Q: How does a small helical binder grip a surface where exposed hydrophobic side chains lie among charged residues and backbone groups that need hydrogen-bond partners? That is the problem at this site on pyridoxamine 5'-phosphate oxidase.

Target: MTKEQVLEFIKKNPVFGLATIDGNQPRTRMIMMYRADENGIIFTTGADKDVNKQLQANPAVEMCFYGGDQNCQVRIDGLAKVIDDLELKKQIVEDFPFLKPTVEARGYEVLITYSVQNAKATTWTMETNELPKQYVQL

Starting minibinder, 63 residues: SDPKLEEILKFLMDNAREYSPEEKRLMTLIVNYHYFENGGDNMSVKELKKVVSDIIEYVKSRR

Backbone model:
């Protein structure tokens, strides 16, 4: 896939498995991507969640997006960086109104915004299963 | 088991019958994300039903 095709794929399939490092132990959970743009791939998590503690200690991540209609995986590795931007948090909550009750109860500080940077993507399909991986910079 | 999450997922399925399998899958994934990673596990069932309705509308808006 080209960079543009990868970006379209993850927009269509925005919930991904996020792999993080907890010391020597890999951890994973499902995260919803907010947006991919010139600032990287953006998601939020709760300040009190284990994933936030893990990312603070080690920013290395991999994201796995799956599209069932294409039977395709896009795997993206990079470095998760905290974005300290209240206006972005407000925009995210406006665009994801199901987050409003959390912010009303606990304030915007409970939402930690990450941007995945230095991102490179590889695509898996049944047709490419036997082939060497190829990467595209995002 | 988590009876609160089970009830919320049943509410989702009852209210999303007319949506495609892919749309329902996305809704389920977003409910799980909200529940486990965005404070949903601390909310009442009543509050979570409102959240589920908002998630259904969000997925509909993507059409």
């Amino acid at each position: 896939m080209t960079k543009e095709q990868v970006l379209e794929f993850i927009k269509k399939n925005p919930v991904f498995g996020l792999a993080t490092i907890d010391g020597n132990q890999p951890r994973t959970r499902m995260i919803m991507m907010y947006r991919a743009d010139e600032n990287g791939i953006i998601f939020t998590t709760g300040a009190d969640k284990d994933v936030n503690k893990q990312l603070q200690a080690n920013p290395a991540v991999e994201m796995c997006f799956y599209g069932g209609d294409q039977n395709c995986q896009v795997r993206i590795d990079g470095l998760a960086k905290v974005i300290d931007d209240l206006e972005l948090k407000k925009q995210i909550v406006e665009d994801f109104p199901f987050l409003k009750p959390t912010v009303e109860a606990r304030g915007y500080e409970v939402l930690i915004t990450y941007s995945v940077q230095n991102a490179k993507a590889t695509t898996w399909t049944m047709e490419t299963n036997e082939l060497p991986k190829q990467y595209v910079q995002l | 088991s988590d009876p609160k999450l089970e009830e919320i997922l049943k509410f989702l399925m009852d209210n999303a019958r007319e949506y495609s399998p892919e749309e329902k899958r996305l809704m389920t994934l977003i409910v799980n994300y909200h529940y486990f990673e965005n404070g949903g596990d601390n909310m009442s069932v009543k509050e979570l039903k409102k959240v589920v309705s908002d998630i259904i509308e969000y997925v509909k808006s993507r059409r």

A: It has to cover the nonpolar surface while compensating any polar groups it strips of water. All structures and binding changes here are computed, and none is measured in a laboratory. Each round mutates the parent, meaning the best design so far, and only an improvement replaces it.

Q: What does E22V/D41I do to the starting binder?

A: Computed binding goes down sharply, and no reliable bound structure emerges. Binder E22 has no steady contact, whereas D41, in a loop, forms a salt bridge with target K49. Losing that charge pair is the likelier cause, though neither mutation is isolated.

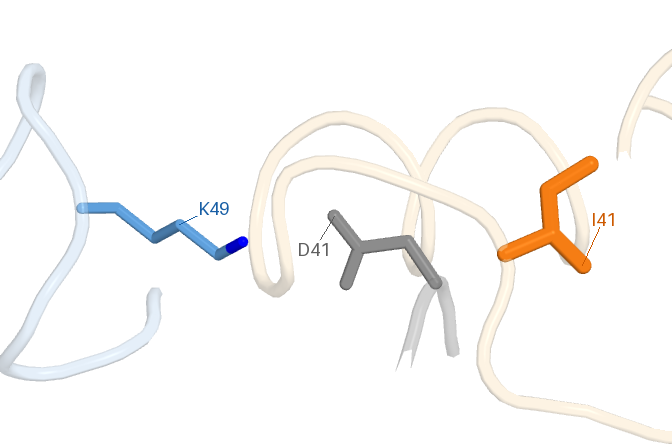
D41I beside target K49, with the old side chain gray, the new one orange and target residues blue. These views use one predicted model apiece and draw its polar contacts as dashes; the text follows the consensus of the predictions, so the two can differ.

Q: What about L26M/V51K/Y58I?

A: Predicted binding is greatly reduced, with the binder's placement uncertain. In the parent, L26 on helix 2 rests against target P14. On helix 3, V51 grazes target F98 and P101, and Y58 covers target M32, F96 and F98. Removing a ring and adding charge near this hydrophobic patch could both hurt.

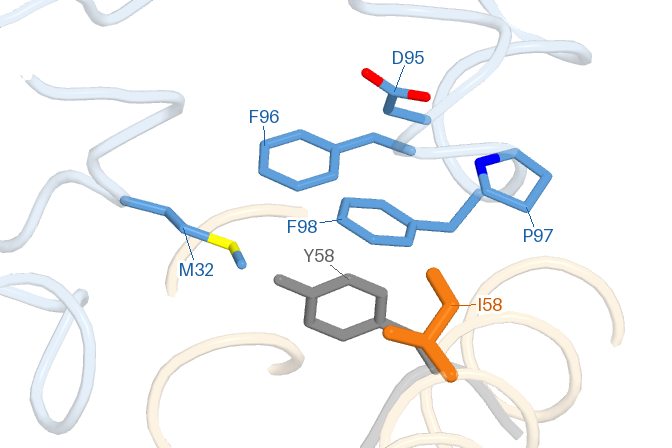
Y58I with target M32, F96 and F98.

Q: And Y33L alone?

A: Computed binding goes down. Leucine still touches target I31 and M32 and adds M30, but cannot make tyrosine's hydrogen bonds to target T44. The loss spreads along helix 2: binder E37 lets go of target R29 and G46, and binder N38 of target L99.

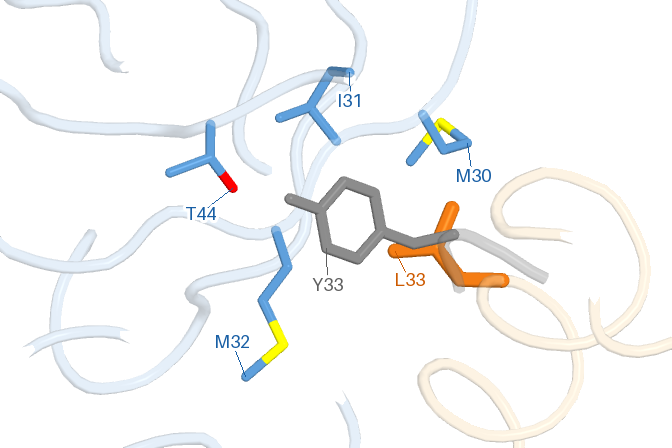
Y33L with target M30, I31, M32 and T44.

Q: How does V51L fare?

A: It reduces predicted binding. The longer side chain only brushes target F98. Binder H34 gains contact with target L99, but binder N38 loses it, and hydrogen bonds to the target's T44 side chain and G46 backbone disappear. Leucine may shift how the binder sits.

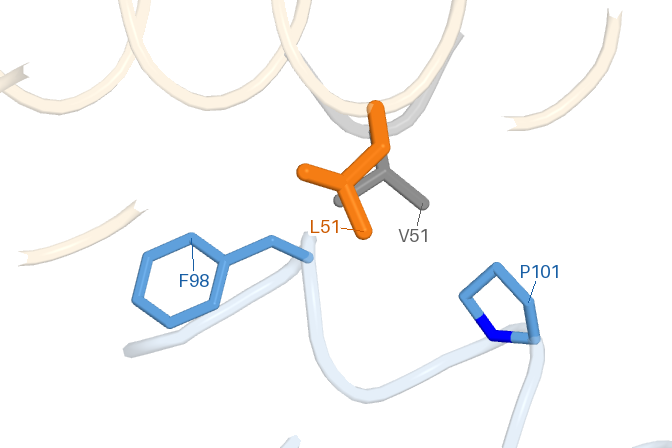
V51L near target F98 and P101.

Q: What happens with E37R?

A: Computed binding goes down, leaving no dependable pose. Binder E37 lies against target R29 and I31 and makes a backbone-to-backbone hydrogen bond with target G46. Arginine would bring bulk and a like charge toward R29, which may disturb that fit.

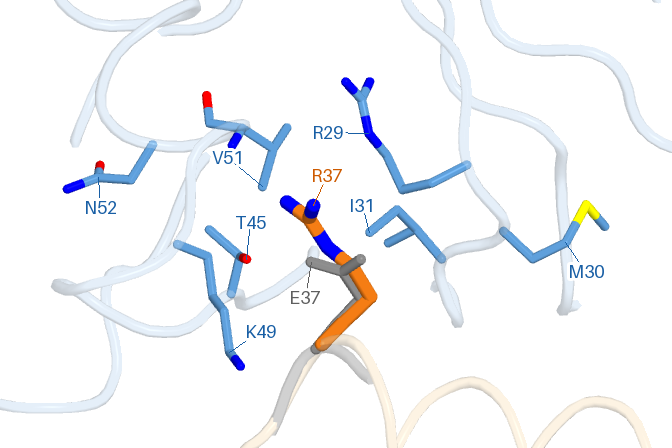
E37R with target R29, I31, T45 and K49.

Q: And E22N/E37M/D54V?

A: Predicted binding falls steeply. The mutations remove three acidic groups, including binder E37 beside target R29 and binder D54 against target F98. Without a trustworthy structure, the loss cannot be assigned among them.

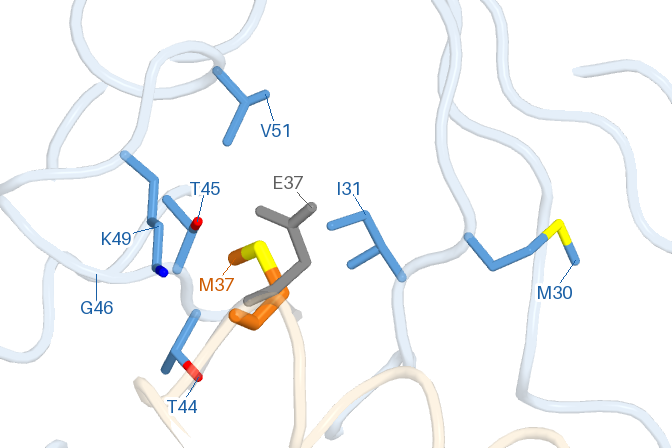
E37M with target I31, T45, G46 and K49.

Q: What comes of F36I/I55T/Y58E?

A: A large drop in computed binding, with no settled pose. Binder F36 bonds to target K49 through its backbone, which isoleucine could in principle preserve. Binder I55 and Y58 both cover target F98, so polar replacements plausibly suit that ring poorly.

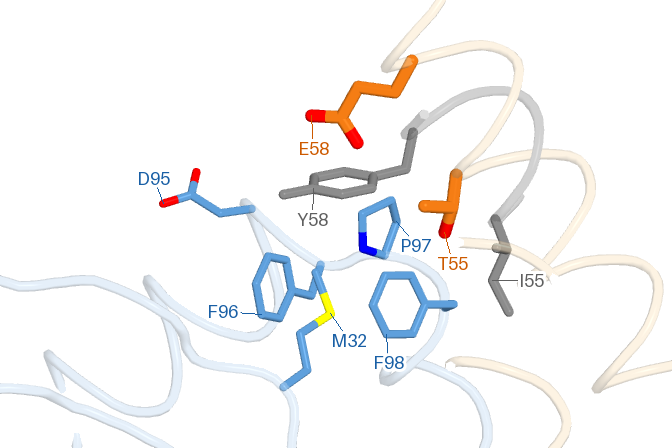
Y58E and I55T with target M32, F96 and F98.

Q: How about E37L/N38Y/I55F?

A: Predicted binding is much reduced, and the new contacts are unresolved. In the parent, these positions meet target R29 and I31, L99, and F98, respectively. Two added rings might crowd the interface, but the acid is lost too.

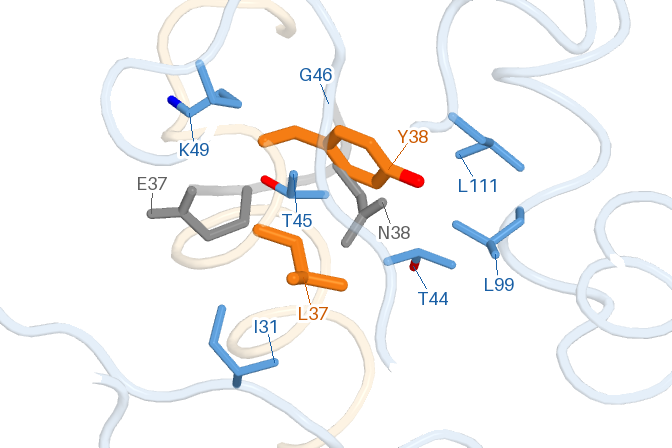
N38Y and E37L with target I31, T44, T45, L99 and L111.

Q: What does I55F do by itself?

A: Computed binding goes far down, so this mutation alone suffices for a large loss. The pose is uncertain, but the space where isoleucine meets target F98 may not accommodate a rigid ring.

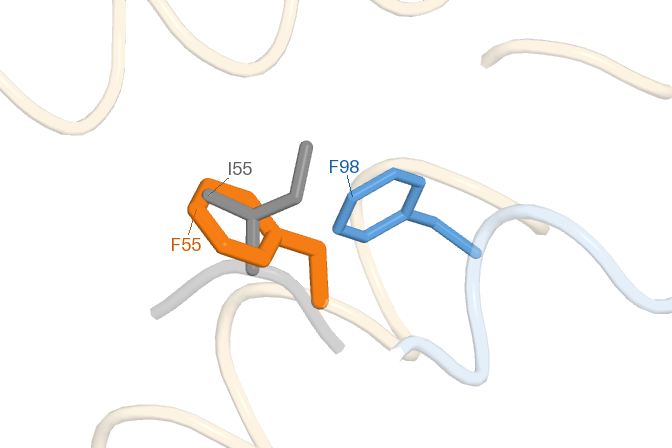
I55F beside target F98.

Q: And L26V?

A: Predicted binding is sharply reduced, with no clear placement. Binder L26 touches target P14. Valine is shorter and less favorable in a helix, and either property could undermine that contact.

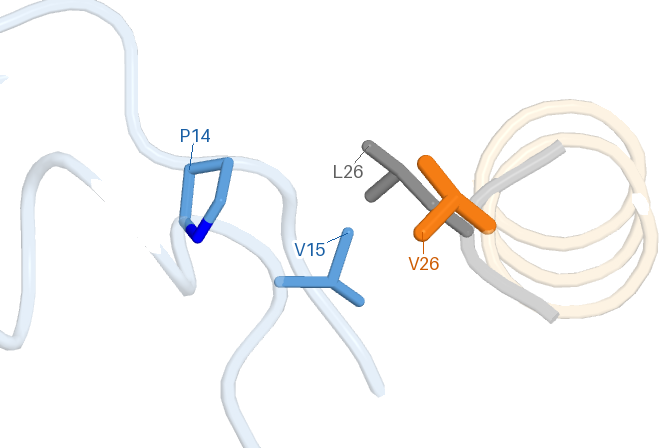
L26V with target P14 and V15.

Q: What is the result of E37G/D41L?

A: Computed binding drops heavily, and the complex is poorly defined. Glycine has no side chain to lay against target R29 and I31 and may loosen the helix, while leucine cannot form the salt bridge to target K49.

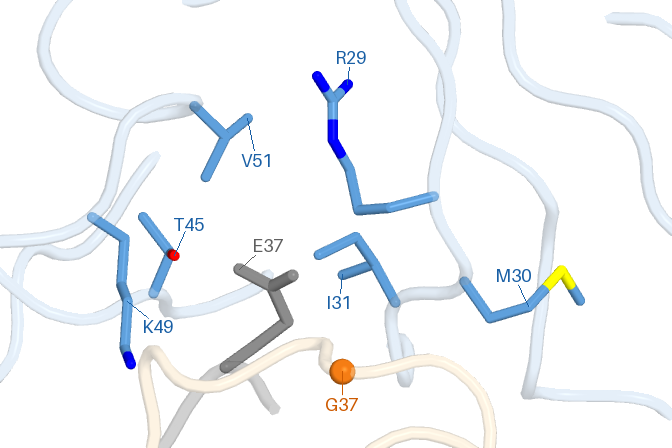
E37G with target R29, I31, T45 and K49.

Q: What about D54L?

A: Predicted binding is greatly improved, and this variant becomes the parent. Aspartate on helix 3 touches only target F98, whereas leucine reaches P97, F98 and P101. The gain probably comes from covering these nonpolar rings without the cost of partly burying a charge.

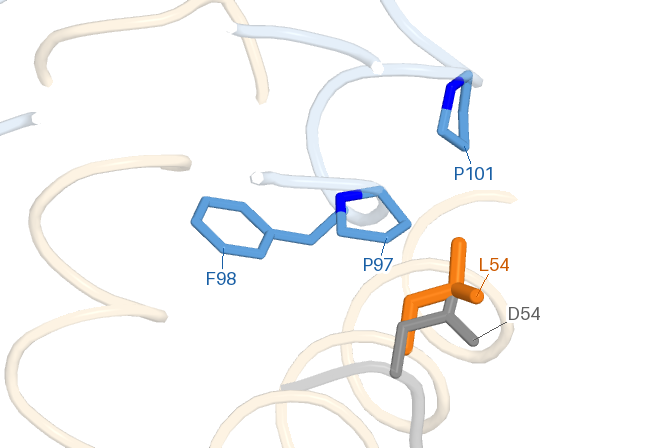
D54L with target P97, F98 and P101.

Q: How does Y33M/E37Y/R62Y fare on that parent?

A: Computed binding goes down steeply, without a credible pose. Three polar sites change together: binder Y33 bonds to target T44, binder E37 through its backbone to target T45 and G46, and binder R62 to the backbone of target K11 and K12. Disturbing any of them could contribute.

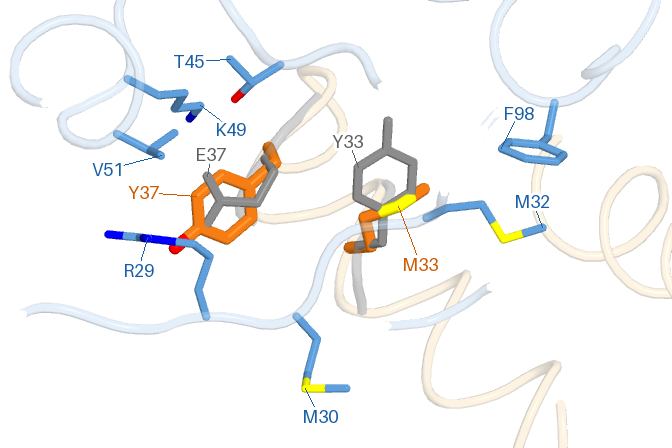
E37Y and Y33M with target R29, M32, T45 and F98.

Q: And Y33W/N38I?

A: Computed binding goes up, and both mutations carry forward. Tryptophan gives up the hydrogen bonds to target T44 but spreads across I31, M32, T44, F98 and L99. Binder position 38 loses its backbone bond to target T102, while isoleucine nestles among target T44, T45, L99 and L111. Broader packing seems to outweigh the lost bonds, though neither mutation earns sole credit.

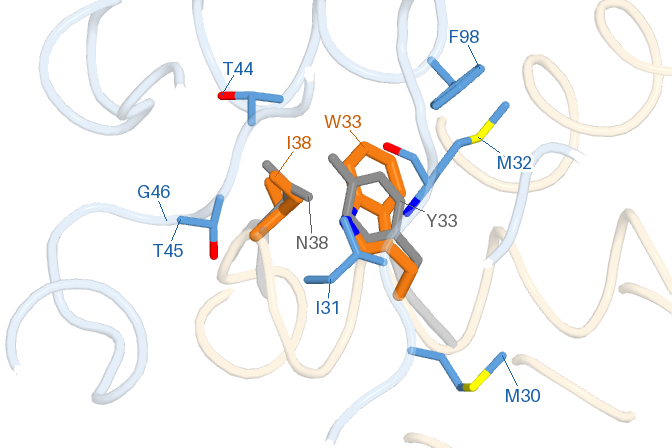
N38I and Y33W with target I31, M32, T44, T45 and F98.

Q: What does L29K/W33Y/D41E do?

A: It improves predicted binding and becomes the parent. The restored tyrosine packs less widely but regains its bond to the backbone of target T44. Binder K29 touches target V15 as leucine does, and E41 keeps the salt bridge to target K49. These contacts do not reveal which mutation matters most.

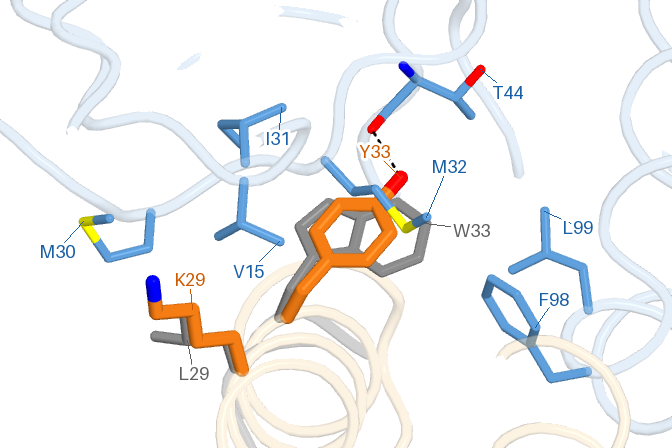
W33Y and L29K with target V15, I31, M32 and T44.

Q: How about K29L/R62Q?

A: Predicted binding is essentially unchanged, so the parent stays. Leucine still meets target V15, but glutamine loses arginine's contacts with target K11, K12 and P14, and binder E37 loses its bond to target T45. Either those contacts matter little or leucine offsets their loss.

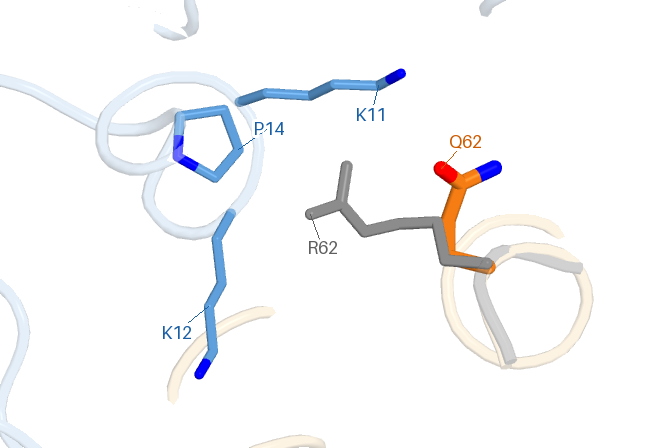
R62Q with target K11, K12 and P14.

Q: And E37T/I55V?

A: Computed binding holds about level, and neither mutation is kept. Threonine loses target R29 but retains I31 and the G46 backbone bond, rests against T45 and bonds to the backbone of M30. Valine still touches target F98. Both smaller residues appear to preserve the fit.

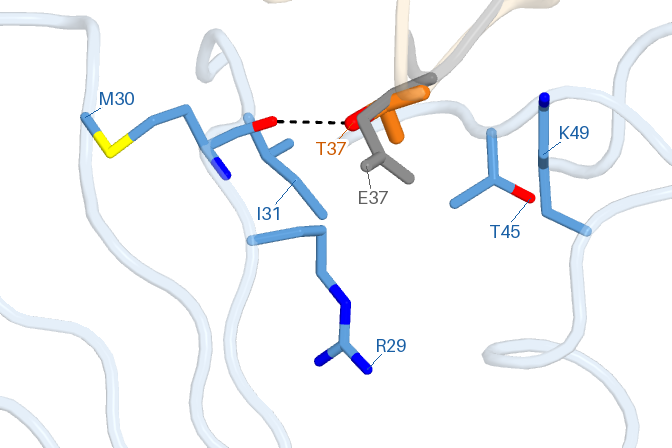
E37T with target R29, M30, I31 and T45.

Q: What does V51L do in the current parent?

A: Predicted binding is reduced. Valine now sits against target P101, whereas leucine merely skims target F98, and binder M43 also loses P101. As before, the extra length seems to unsettle other contacts.

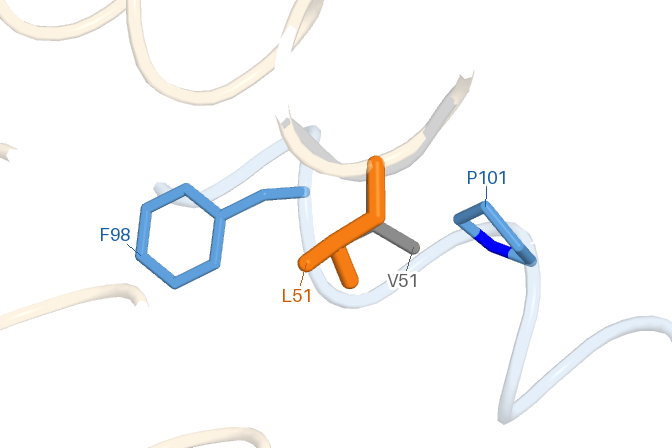
V51L beside target F98 and P101.

Q: Which design comes out best overall?

A: The one carrying L29K/N38I/D41E/D54L, whose predicted binding is far better than that of the start.

Final sequence: SDPKLEEILKFLMDNAREYSPEEKRLMTKIVNYHYFEIGGENMSVKELKKVVSLIIEYVKSRR

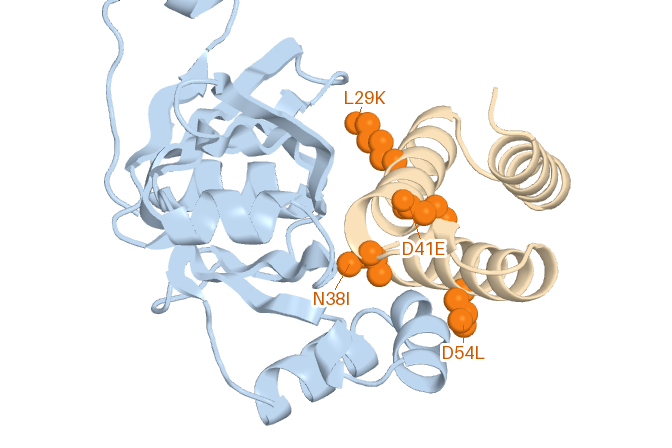
The whole final complex, with the target pale blue, the binder pale orange and side chains that differ from the start as orange spheres.

Q: What does this target want from a binder?

A: The predictions favor closely fitted hydrophobic cover around target F98. Binder L54 has the clearest support, with I30, I55 and Y58 surrounding the same ring and I38 reaching target L99 and L111. Shape matters too: leucine is preferred to valine at binder position 26, valine to leucine at 51, and isoleucine to phenylalanine at 55.

They also favor polar anchors alongside. Binder position 33 suits an aromatic residue, with tyrosine bonding to target T44. Binder position 37 suits glutamate, or perhaps threonine, with its backbone bonded to target G46, and an acid at 41 pairs with target K49. Arginine at binder position 37 is best avoided. So, probably, are a nonpolar residue at 41 and polar or charged replacements at 51, 55 and 58, although that evidence comes only from combined mutations.